# Engineering a minibinder against a CBS domain-containing protein

The target is a CBS domain-containing protein from Thermofilaceae.

Target sequence: MNVKSLTSREPIVVEIGTPLRVAAQIMVKEKIGFLPIVSPSDHRRVLGVISERDFVRAFAQHRGLDDLNVEDVGTMEGLVKIREDEEVSKAAQLMLEHNVRHLIVVDKNDKLVGVVSLRDIVKIEEILEHRSKS

Starting binder sequence: SLEELEEELDEALEEAYEILEEEAESPEEAEELYERIRNASYAYLYATGYDNPRAIVVFGVLKNAYPEEAEELLEQ

Here is the predicted structure of the unmutated complex.
Amino acid sequence: MNVKSLTSREPIVVEIGTPLRVAAQIMVKEKIGFLPIVSPSDHRRVLGVISERDFVRAFAQHRGLDDLNVEDVGTMEGLVKIREDEEVSKAAQLMLEHNVRHLIVVDKNDKLVGVVSLRDIVKIEEILEHRSKS
Amino acid sequence: SLEELEEELDEALEEAYEILEEEAESPEEAEELYERIRNASYAYLYATGYDNPRAIVVFGVLKNAYPEEAEELLEQ
Repeated sequence: MNVKSLTSREPIVVEIGTPLRVAAQIMVKEKIGFLPIVSPSDHRRVLGVISERDFVRAFAQHRGLDDLNVEDVGTMEGLVKIREDEEVSKAAQLMLEHNVRHLIVVDKNDKLVGVVSLRDIVKIEEILEHRSKS
Repeated sequence: SLEELEEELDEALEEAYEILEEEAESPEEAEELYERIRNASYAYLYATGYDNPRAIVVFGVLKNAYPEEAEELLEQ
């Protein structure tokens, strides 16, 4: 099974410069714990990522959520990406190796096509397991 | 199932606690911040049946930092 089959097309993203408080509202409203940080001039150009762990860190450091933008707490270097034509097992391996629960999915031109999560992988494997047992 | 959501939330909260231990000014503060986030997160889970527990932790942070804004999210 390729990563493409689990990838939501048109992922929800935030632009660099988005206030951290706004990103929190988006995560809660959309029921997601991970956002690509993208260029304002090209939303398929990923500059970084931000997850729920970054919000906990900012809160613990007593940094006001209004005073920070997503790039101030997100991961802006060493992004873990996967090509859409890779196997889901490779996505799981990368998540384990890098201690991340989401990956940026890119096309052959390194442009954002989606996001894949550990939750997505687990849910699909559970569905396939139940079908094989029935 | 609610049990599976609770387990996933506990995993996310354990991860949050590790961060709080590293970043808070003292162990006592880490525990205080943890309890505040945990209580808000569980209250939200039980009130809404929200099905992405890692995003609930973000609500927990938001509730503690911006209570009015978090309440608006509950009304949706």

All structures and effects described here come from computation, and none has been measured experimentally.

## Candidate 1: p.Tyr50Gln/p.Phe59Thr

In the starting design, the first baseline, binder Tyr50 lies against target Val28 and Lys31 and hydrogen-bonds to the Val28 backbone. Binder Phe59 also contacts Val28. With both replaced, predicted binding is essentially unchanged, and the baseline stays. Gln50 retains only the Lys31 contact, and Thr59 just grazes Val28, suggesting that neither aromatic ring is essential.

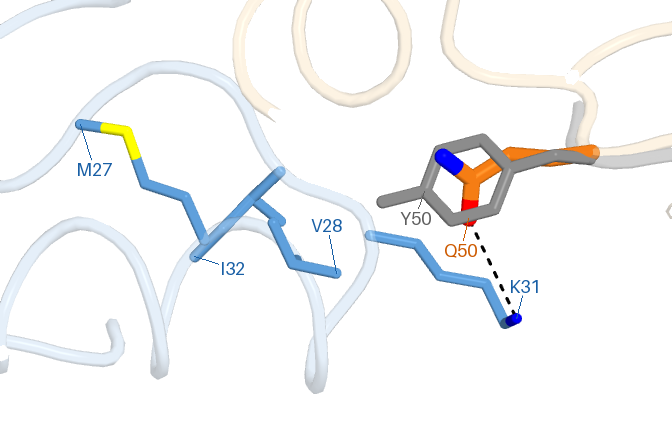
The p.Tyr50Gln substitution near target Val28 and Lys31, with the old side chain gray, the new one orange and target residues blue. Dashes in these pictures mark polar contacts in a single prediction; only those that persist from model to model count as bonds in the text.

## Candidate 2: p.Glu25Asp/p.Glu29Pro

Binder Glu25, in a loop, brushes target His62, while Glu29 in helix 2 hydrogen-bonds to it. The candidate ranks far lower and is discarded. No reliable binding pose emerges. Proline may distort the helix, although its effect cannot be separated from that of Asp25.

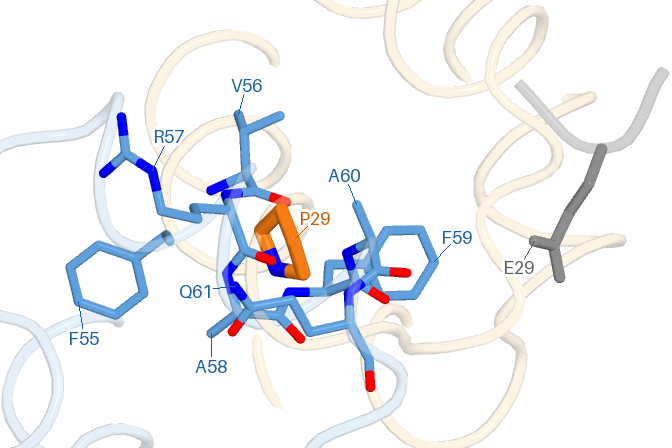
The p.Glu29Pro substitution, superimposed on the baseline pose, near target Phe59, Ala60 and Gln61.

## Candidate 3: p.Val58Arg

Binder Val58 in helix 3 nestles among target Ala24, Met27, Val28, Glu52 and Phe55. With arginine here, predicted affinity falls sharply, so valine stays. The complex can no longer be modelled with confidence, probably because this largely nonpolar pocket cannot house a long, charged side chain.

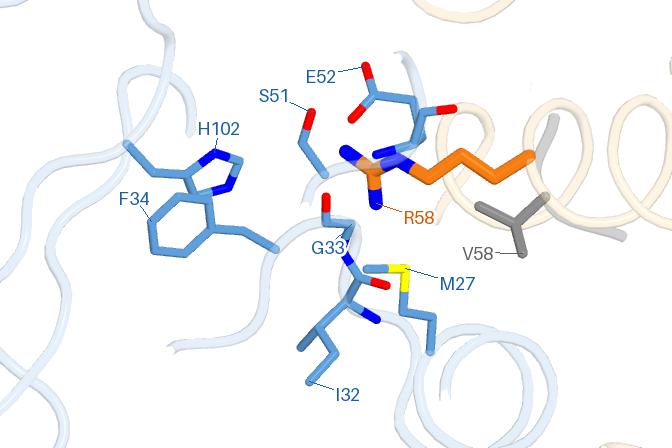
The p.Val58Arg substitution, overlaid on the baseline pose, with target Met27, Ile32 and Glu52.

## Candidate 4: p.Glu29Asp/p.Leu73Ala

Binder Glu29 hydrogen-bonds to target His62, and Leu73 in helix 4 rests on target Val28. The candidate ranks about level with the baseline and is not adopted. Ala73 still reaches Val28, whereas Asp29 has no lasting contact. The His62 bond appears dispensable, though a new salt bridge from binder Asp51 to target Arg119 may compensate.

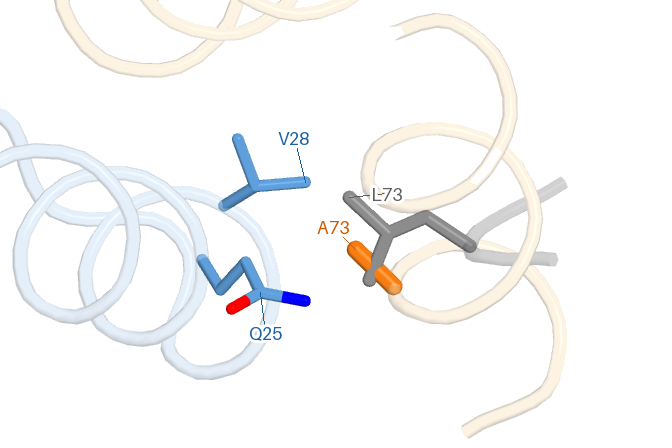
The p.Leu73Ala substitution beside target Gln25 and Val28.

## Candidate 5: p.Glu15Tyr/p.Asn52Asp

Binder Glu15 in helix 1 sits near target Glu52 and forms salt bridges with target Arg53 and Arg101. Binder Asn52, in a loop, hydrogen-bonds to the backbone of target Lys31. Predicted binding is weaker, and the pair is dropped. Tyr15 leans on Arg101 and Asp52 on Lys31, but the salt bridges and hydrogen bond are gone. Either loss could account for the decline.

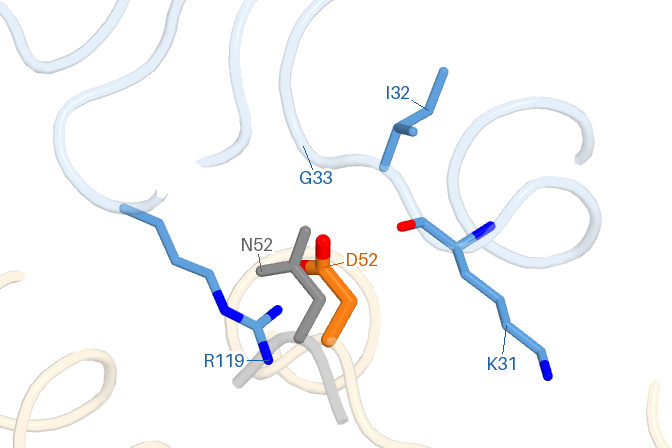
The p.Asn52Asp substitution with target Lys31, Ile32, Gly33 and Arg119.

## Candidate 6: p.Glu15Gln/p.Ile37Lys

Binder Glu15 pairs with target Arg53 and Arg101, and Ile37 in helix 2 contacts target Phe59. This candidate is expected to be a much weaker binder and is set aside. It has no dependable pose to inspect. Neutralizing the arginines' partner and placing a charge beside a nonpolar patch are both plausible causes.

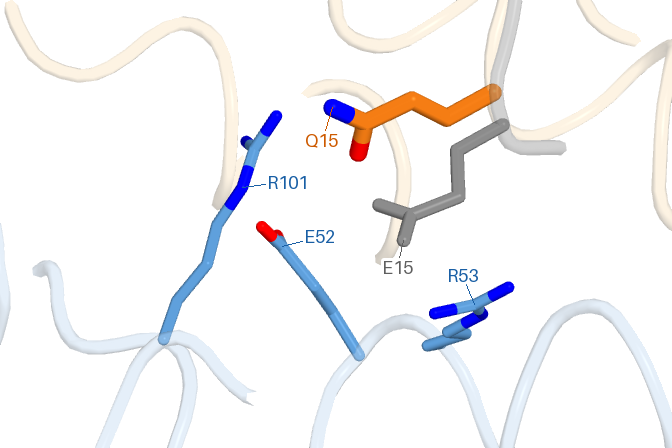
The p.Glu15Gln substitution near target Glu52, Arg53 and Arg101.

## Candidate 7: p.Leu33Val/p.Ile37Thr

Leu33 and Ile37, both in binder helix 2, lie against target Phe59. Predicted affinity falls, leaving the baseline in place. Val33 still meets the ring, but Thr37 loses steady contact, and neighboring interactions rearrange. Together with candidate 6, this suggests that position 37 needs a sizable nonpolar residue, although neither candidate changes it alone.

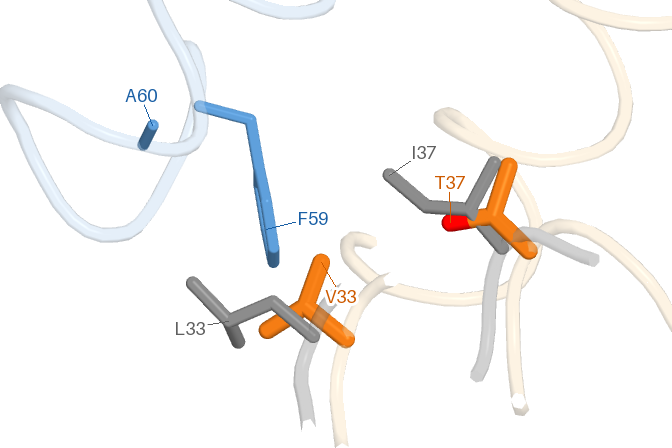
The p.Leu33Val/p.Ile37Thr substitutions beside target Phe59 and Ala60.

## Candidate 8: p.Phe59Arg

The binder's own Phe59, in helix 3, rests on target Val28. The arginine variant ranks lower and is not kept. Arg59 maintains that contact, but binder Tyr50 loses its hydrogen bond to the Val28 backbone. Since threonine is tolerated in candidate 1, the likelier problem is a long, charged residue beside valine, more than the missing ring.

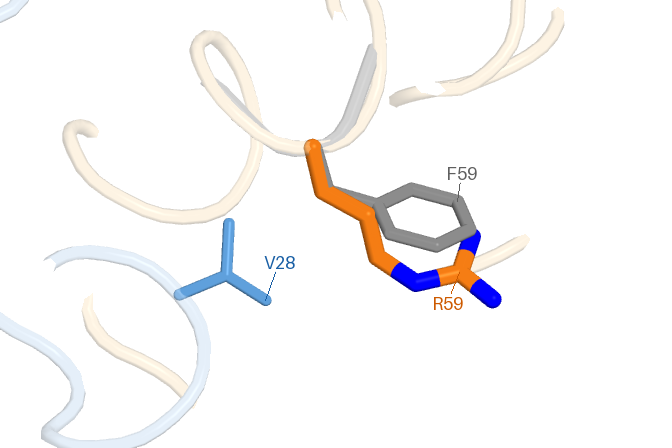
The p.Phe59Arg substitution next to target Val28.

## Candidate 9: p.Leu33Gln/p.Tyr66Phe

Binder Leu33 contacts target Phe59. Binder Tyr66, in a loop, lies against target Arg21, Leu65 and Asp66, hydrogen-bonding to Leu65 and Asp66. Predicted binding is stronger, and this candidate becomes the baseline.

Gln33 still contacts target Phe59, now joined by binder Ala65. Phe66 keeps tyrosine's neighbors without the hydrogen bonds. The ring may therefore matter more than the hydroxyl, which is costly to remove from water, but either substitution could supply the gain.

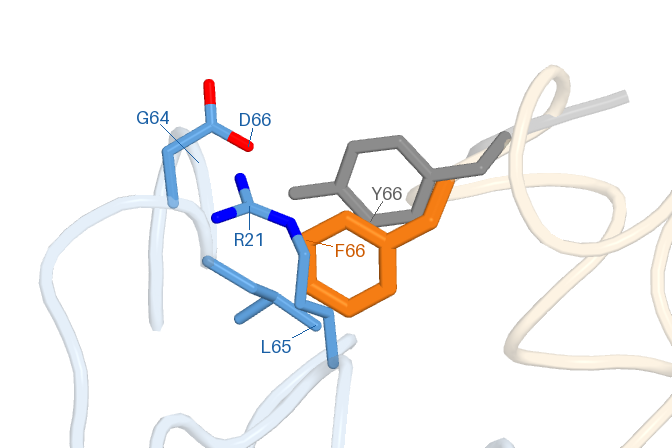
The p.Tyr66Phe substitution among target Arg21, Leu65 and Asp66.

## Candidate 10: p.Glu23Ser/p.Leu62His

Binder Glu23 in helix 1 contacts target Arg57 and hydrogen-bonds to target Gln61. Binder Leu62 in helix 3 skims target Arg21, Ala24 and Gln25. Predicted affinity hardly moves, and the baseline is retained. Ser23 touches only Gln61, while His62 settles against Ala24. Both positions may be permissive, or their effects may cancel.

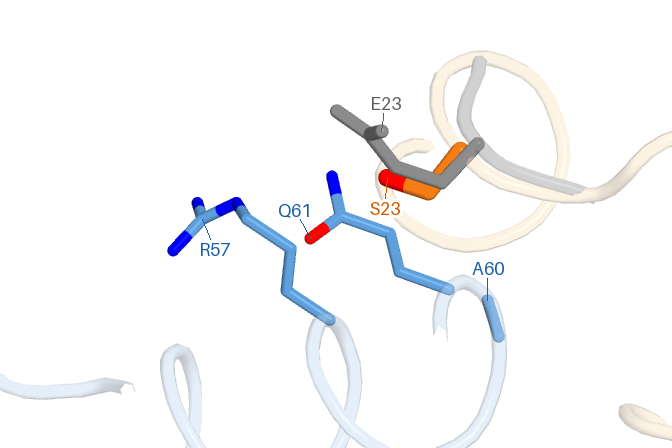
The p.Glu23Ser substitution with target Arg57, Ala60 and Gln61.

## Candidate 11: p.Val61Ala/p.Phe66Met

Binder Val61 in helix 3 fits against target Phe55, Val56 and Phe59, while Phe66 meets target Arg21, Leu65 and Asp66. Predicted binding is much weaker, so neither substitution is kept. Ala61 scarcely reaches target Phe59, and Met66 loses Asp66. Reduced hydrophobic packing at position 61 is a likely cause, and losing the ring at 66 may contribute.

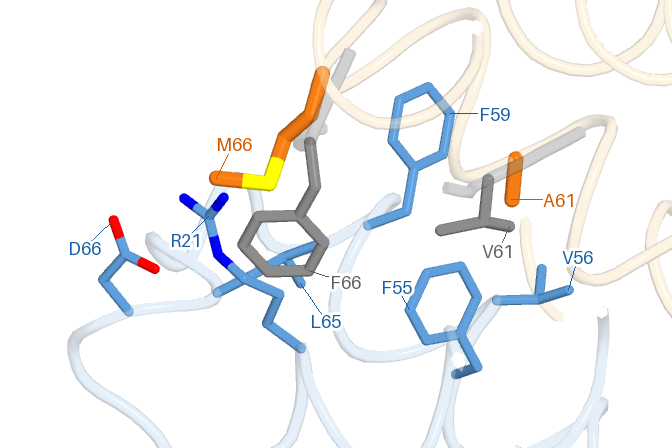
The p.Val61Ala/p.Phe66Met substitutions with target Arg21, Phe55, Val56, Phe59, Leu65 and Asp66.

## Candidate 12: p.Tyr50Asp

In the current baseline, binder loop residue Tyr50 contacts target Val28 and Lys31 and hydrogen-bonds to their backbones. Predicted affinity rises, and Asp50 joins the baseline. It touches only Lys31, so the contacts alone do not explain the gain. A negative charge near that lysine may help, consistent with the lack of improvement in candidate 1, which carries neutral glutamine.

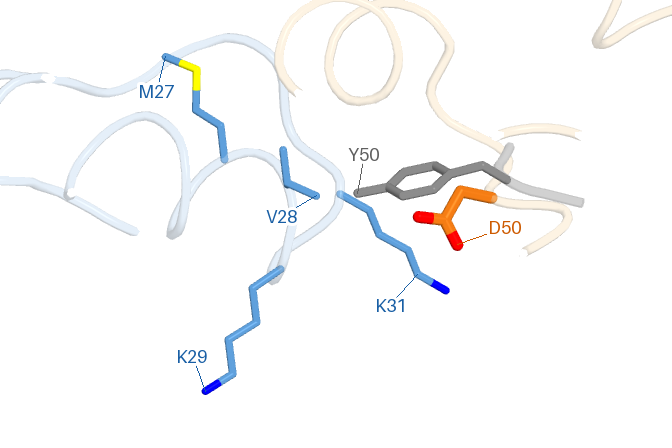
The p.Tyr50Asp substitution near target Val28, Lys29 and Lys31.

## Candidate 13: p.Ala16Gly/p.Asp51Glu

Binder Ala16 in helix 1 touches target Val56, and the backbone of binder loop residue Asp51 hydrogen-bonds to target Arg119. Predicted binding is about the same, and the baseline stands. Gly16 makes only glancing contact with Val56, and Glu51 has no persistent partner, so neither original interaction seems critical.

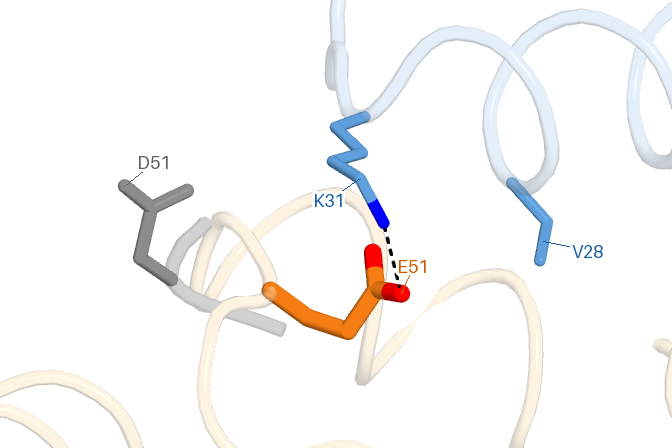
The p.Asp51Glu substitution with target Val28 and Lys31.

## Candidate 14: p.Ala16Tyr

Here the methyl group of binder Ala16, which faces target Val56, gives way to an aromatic side chain. The result is expected to be a far weaker binder, and alanine stays. Tyr16 contacts target Glu52, Arg53 and Val56 and hydrogen-bonds to Glu52, while binder Val57 loses touch with Glu52. Given that glycine is tolerated, the site probably has little room, and crowding outweighs the added contacts.

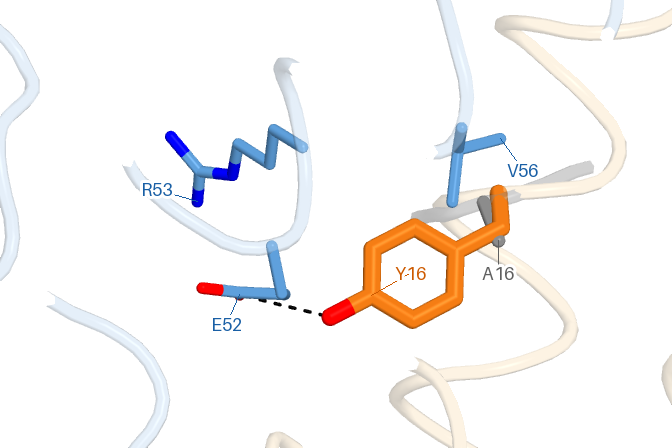
The p.Ala16Tyr substitution among target Glu52, Arg53 and Val56.

## Candidate 15: p.Ala24Glu/p.Phe66Leu

Binder Ala24, in a loop, lightly touches target Ala60, and binder Phe66 rests on target Arg21, Leu65 and Asp66. Predicted affinity falls steeply, and the candidate is rejected. Its placement on the target is uncertain. Like candidate 11, it hints that position 66 prefers an aromatic ring, though the new charge at 24 could also be responsible.

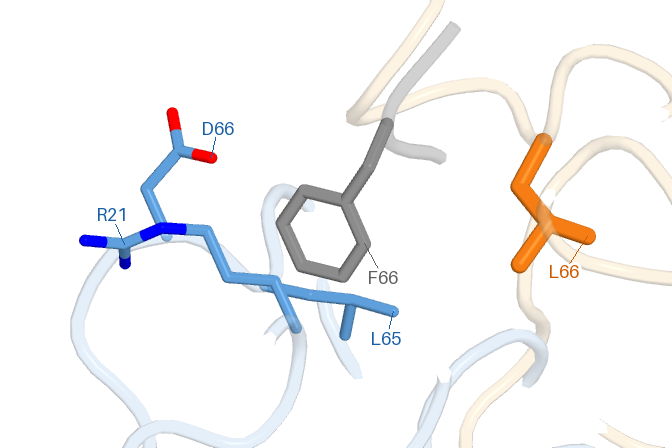
The p.Phe66Leu substitution, placed on the baseline pose, beside target Arg21, Leu65 and Asp66.

## Candidate 16: p.Arg54Glu/p.Glu69Asp

Binder Arg54 in helix 3 forms a salt bridge with target Glu52 but lies near the like charges of target Arg53 and Arg101. Binder Glu69 in helix 4 pairs with target Arg21 and contacts target Gln25. The candidate ranks higher, and both substitutions enter the baseline.

Glu54 forms a salt bridge with Arg101 and a hydrogen bond with target His102. Asp69 keeps the Arg21 bridge and hydrogen-bonds to Gln25. An acid at 54 plausibly suits this arginine-rich surface despite nearby Glu52, although its contribution is not isolated. Elsewhere, binder Glu8 loses its salt bridge to target Arg119.

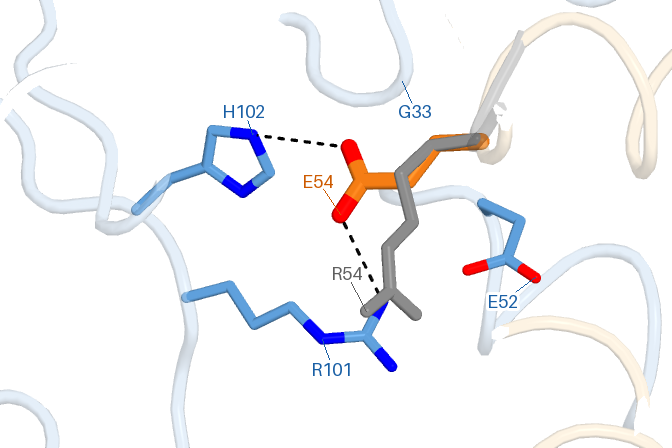
The p.Arg54Glu substitution with target Glu52, Arg101 and His102.

## Candidate 17: p.Glu23Tyr/p.Arg36Gln

Binder Glu23 now forms a salt bridge with target Arg57 and a hydrogen bond with target Gln61. Binder Arg36 in helix 2 only grazes target Phe59. Predicted affinity holds roughly steady, and the pair is not carried forward. Tyr23 lies against Arg57 and Gln61 without the polar bonds, and Gln36 remains marginal. As in candidate 10, position 23 appears tolerant.

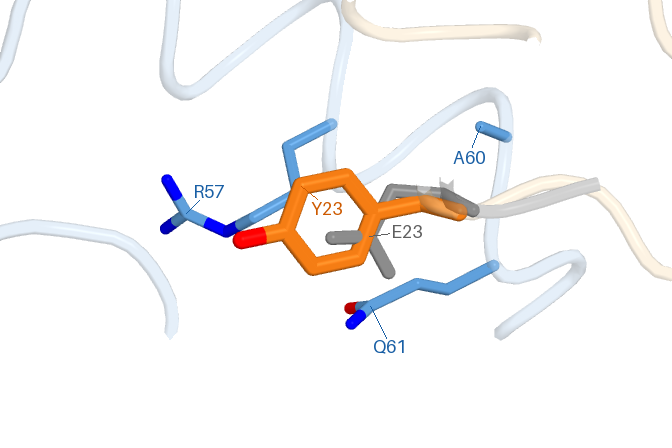
The p.Glu23Tyr substitution beside target Arg57, Ala60 and Gln61.

## Candidate 18: p.Glu21Leu/p.Leu62Met

Binder Glu21 in helix 1 has no consistent target contact, and Leu62 lies just within reach of target Arg21, Ala24 and Gln25. The candidate ranks alongside the baseline without replacing it. Leu21 also finds no partner, while Met62 fits against Ala24 and Gln25. Binder Leu73 loses its Gln25 contact, perhaps offsetting the added packing.

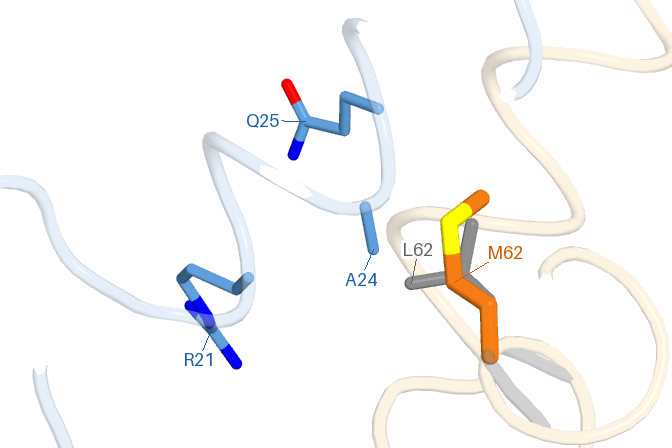
The p.Leu62Met substitution near target Arg21, Ala24 and Gln25.

## Candidate 19: p.Gln33Glu/p.Val58Tyr

Binder Gln33 contacts target Phe59 and hydrogen-bonds to target His62, while Val58 sits among target Ala24, Met27, Val28 and Glu52. Predicted binding is far weaker, and the baseline stays.

Glu33 loses the His62 bond. Tyr58 leaves Ala24 and Val28 and reaches the backbone of target Ser51 and Glu52, forming hydrogen bonds. Meanwhile, binder Glu54 loses its bridge to target Arg101, and binder Val61 parts from target Val56. As with arginine in candidate 3, the residue at 58 is probably too large, though Glu33 may share the blame.

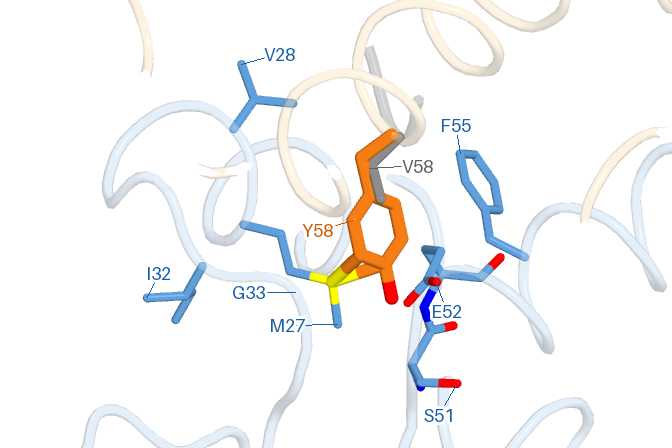
The p.Val58Tyr substitution among target Met27, Gly33, Ser51, Glu52 and Phe55.

## The final design and what the target favors

The best design is candidate 16, which carries p.Leu33Gln/p.Tyr50Asp/p.Arg54Glu/p.Tyr66Phe/p.Glu69Asp relative to the start. It is expected to be a much stronger binder than the starting design, and its interface is modelled with confidence.

Final binder sequence: SLEELEEELDEALEEAYEILEEEAESPEEAEEQYERIRNASYAYLYATGDDNPEAIVVFGVLKNAFPEDAEELLEQ

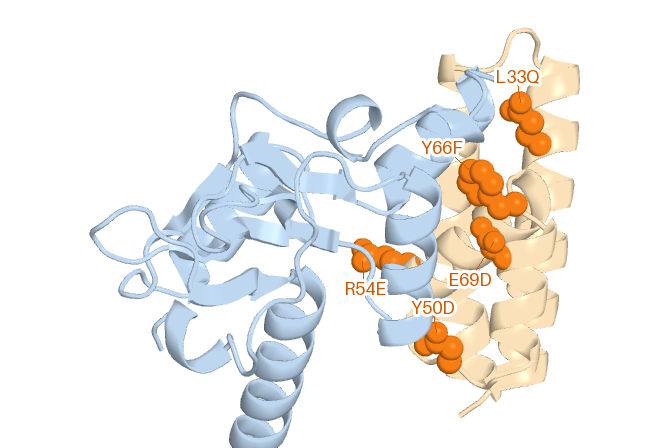
The final complex, with the target pale blue, the binder pale orange and side chains that differ from the start as orange spheres.

The predictions favor a closely fitted nonpolar center. Binder Val58 occupies the pocket lined by target Ala24, Met27 and Val28, while binder Ala16, Ile37 and Val61 cover the patch formed by target Phe55, Val56 and Phe59. Binder Ile19 and Leu20 also contact this patch but are untested. Position 16 appears to need a small residue and position 58 a compact nonpolar one. Paired substitutions suggest keeping hydrophobic bulk at 37 and 61 and an aromatic ring at 66.

Around this center, the predictions favor acids facing the target's basic residues: binder Glu15 at target Arg53 and Arg101, Asp50 near Lys31, Glu54 at Arg101, and Asp69 at Arg21. Binder positions 23, 51, 62 and 73 seem more forgiving.

The predictions argue against large side chains at binder positions 16 and 58 and arginine at 59, and, less certainly, against proline at 29 or removal of the acid at 15. Added hydrogen bonds do not appear to repay the cost of crowding the center.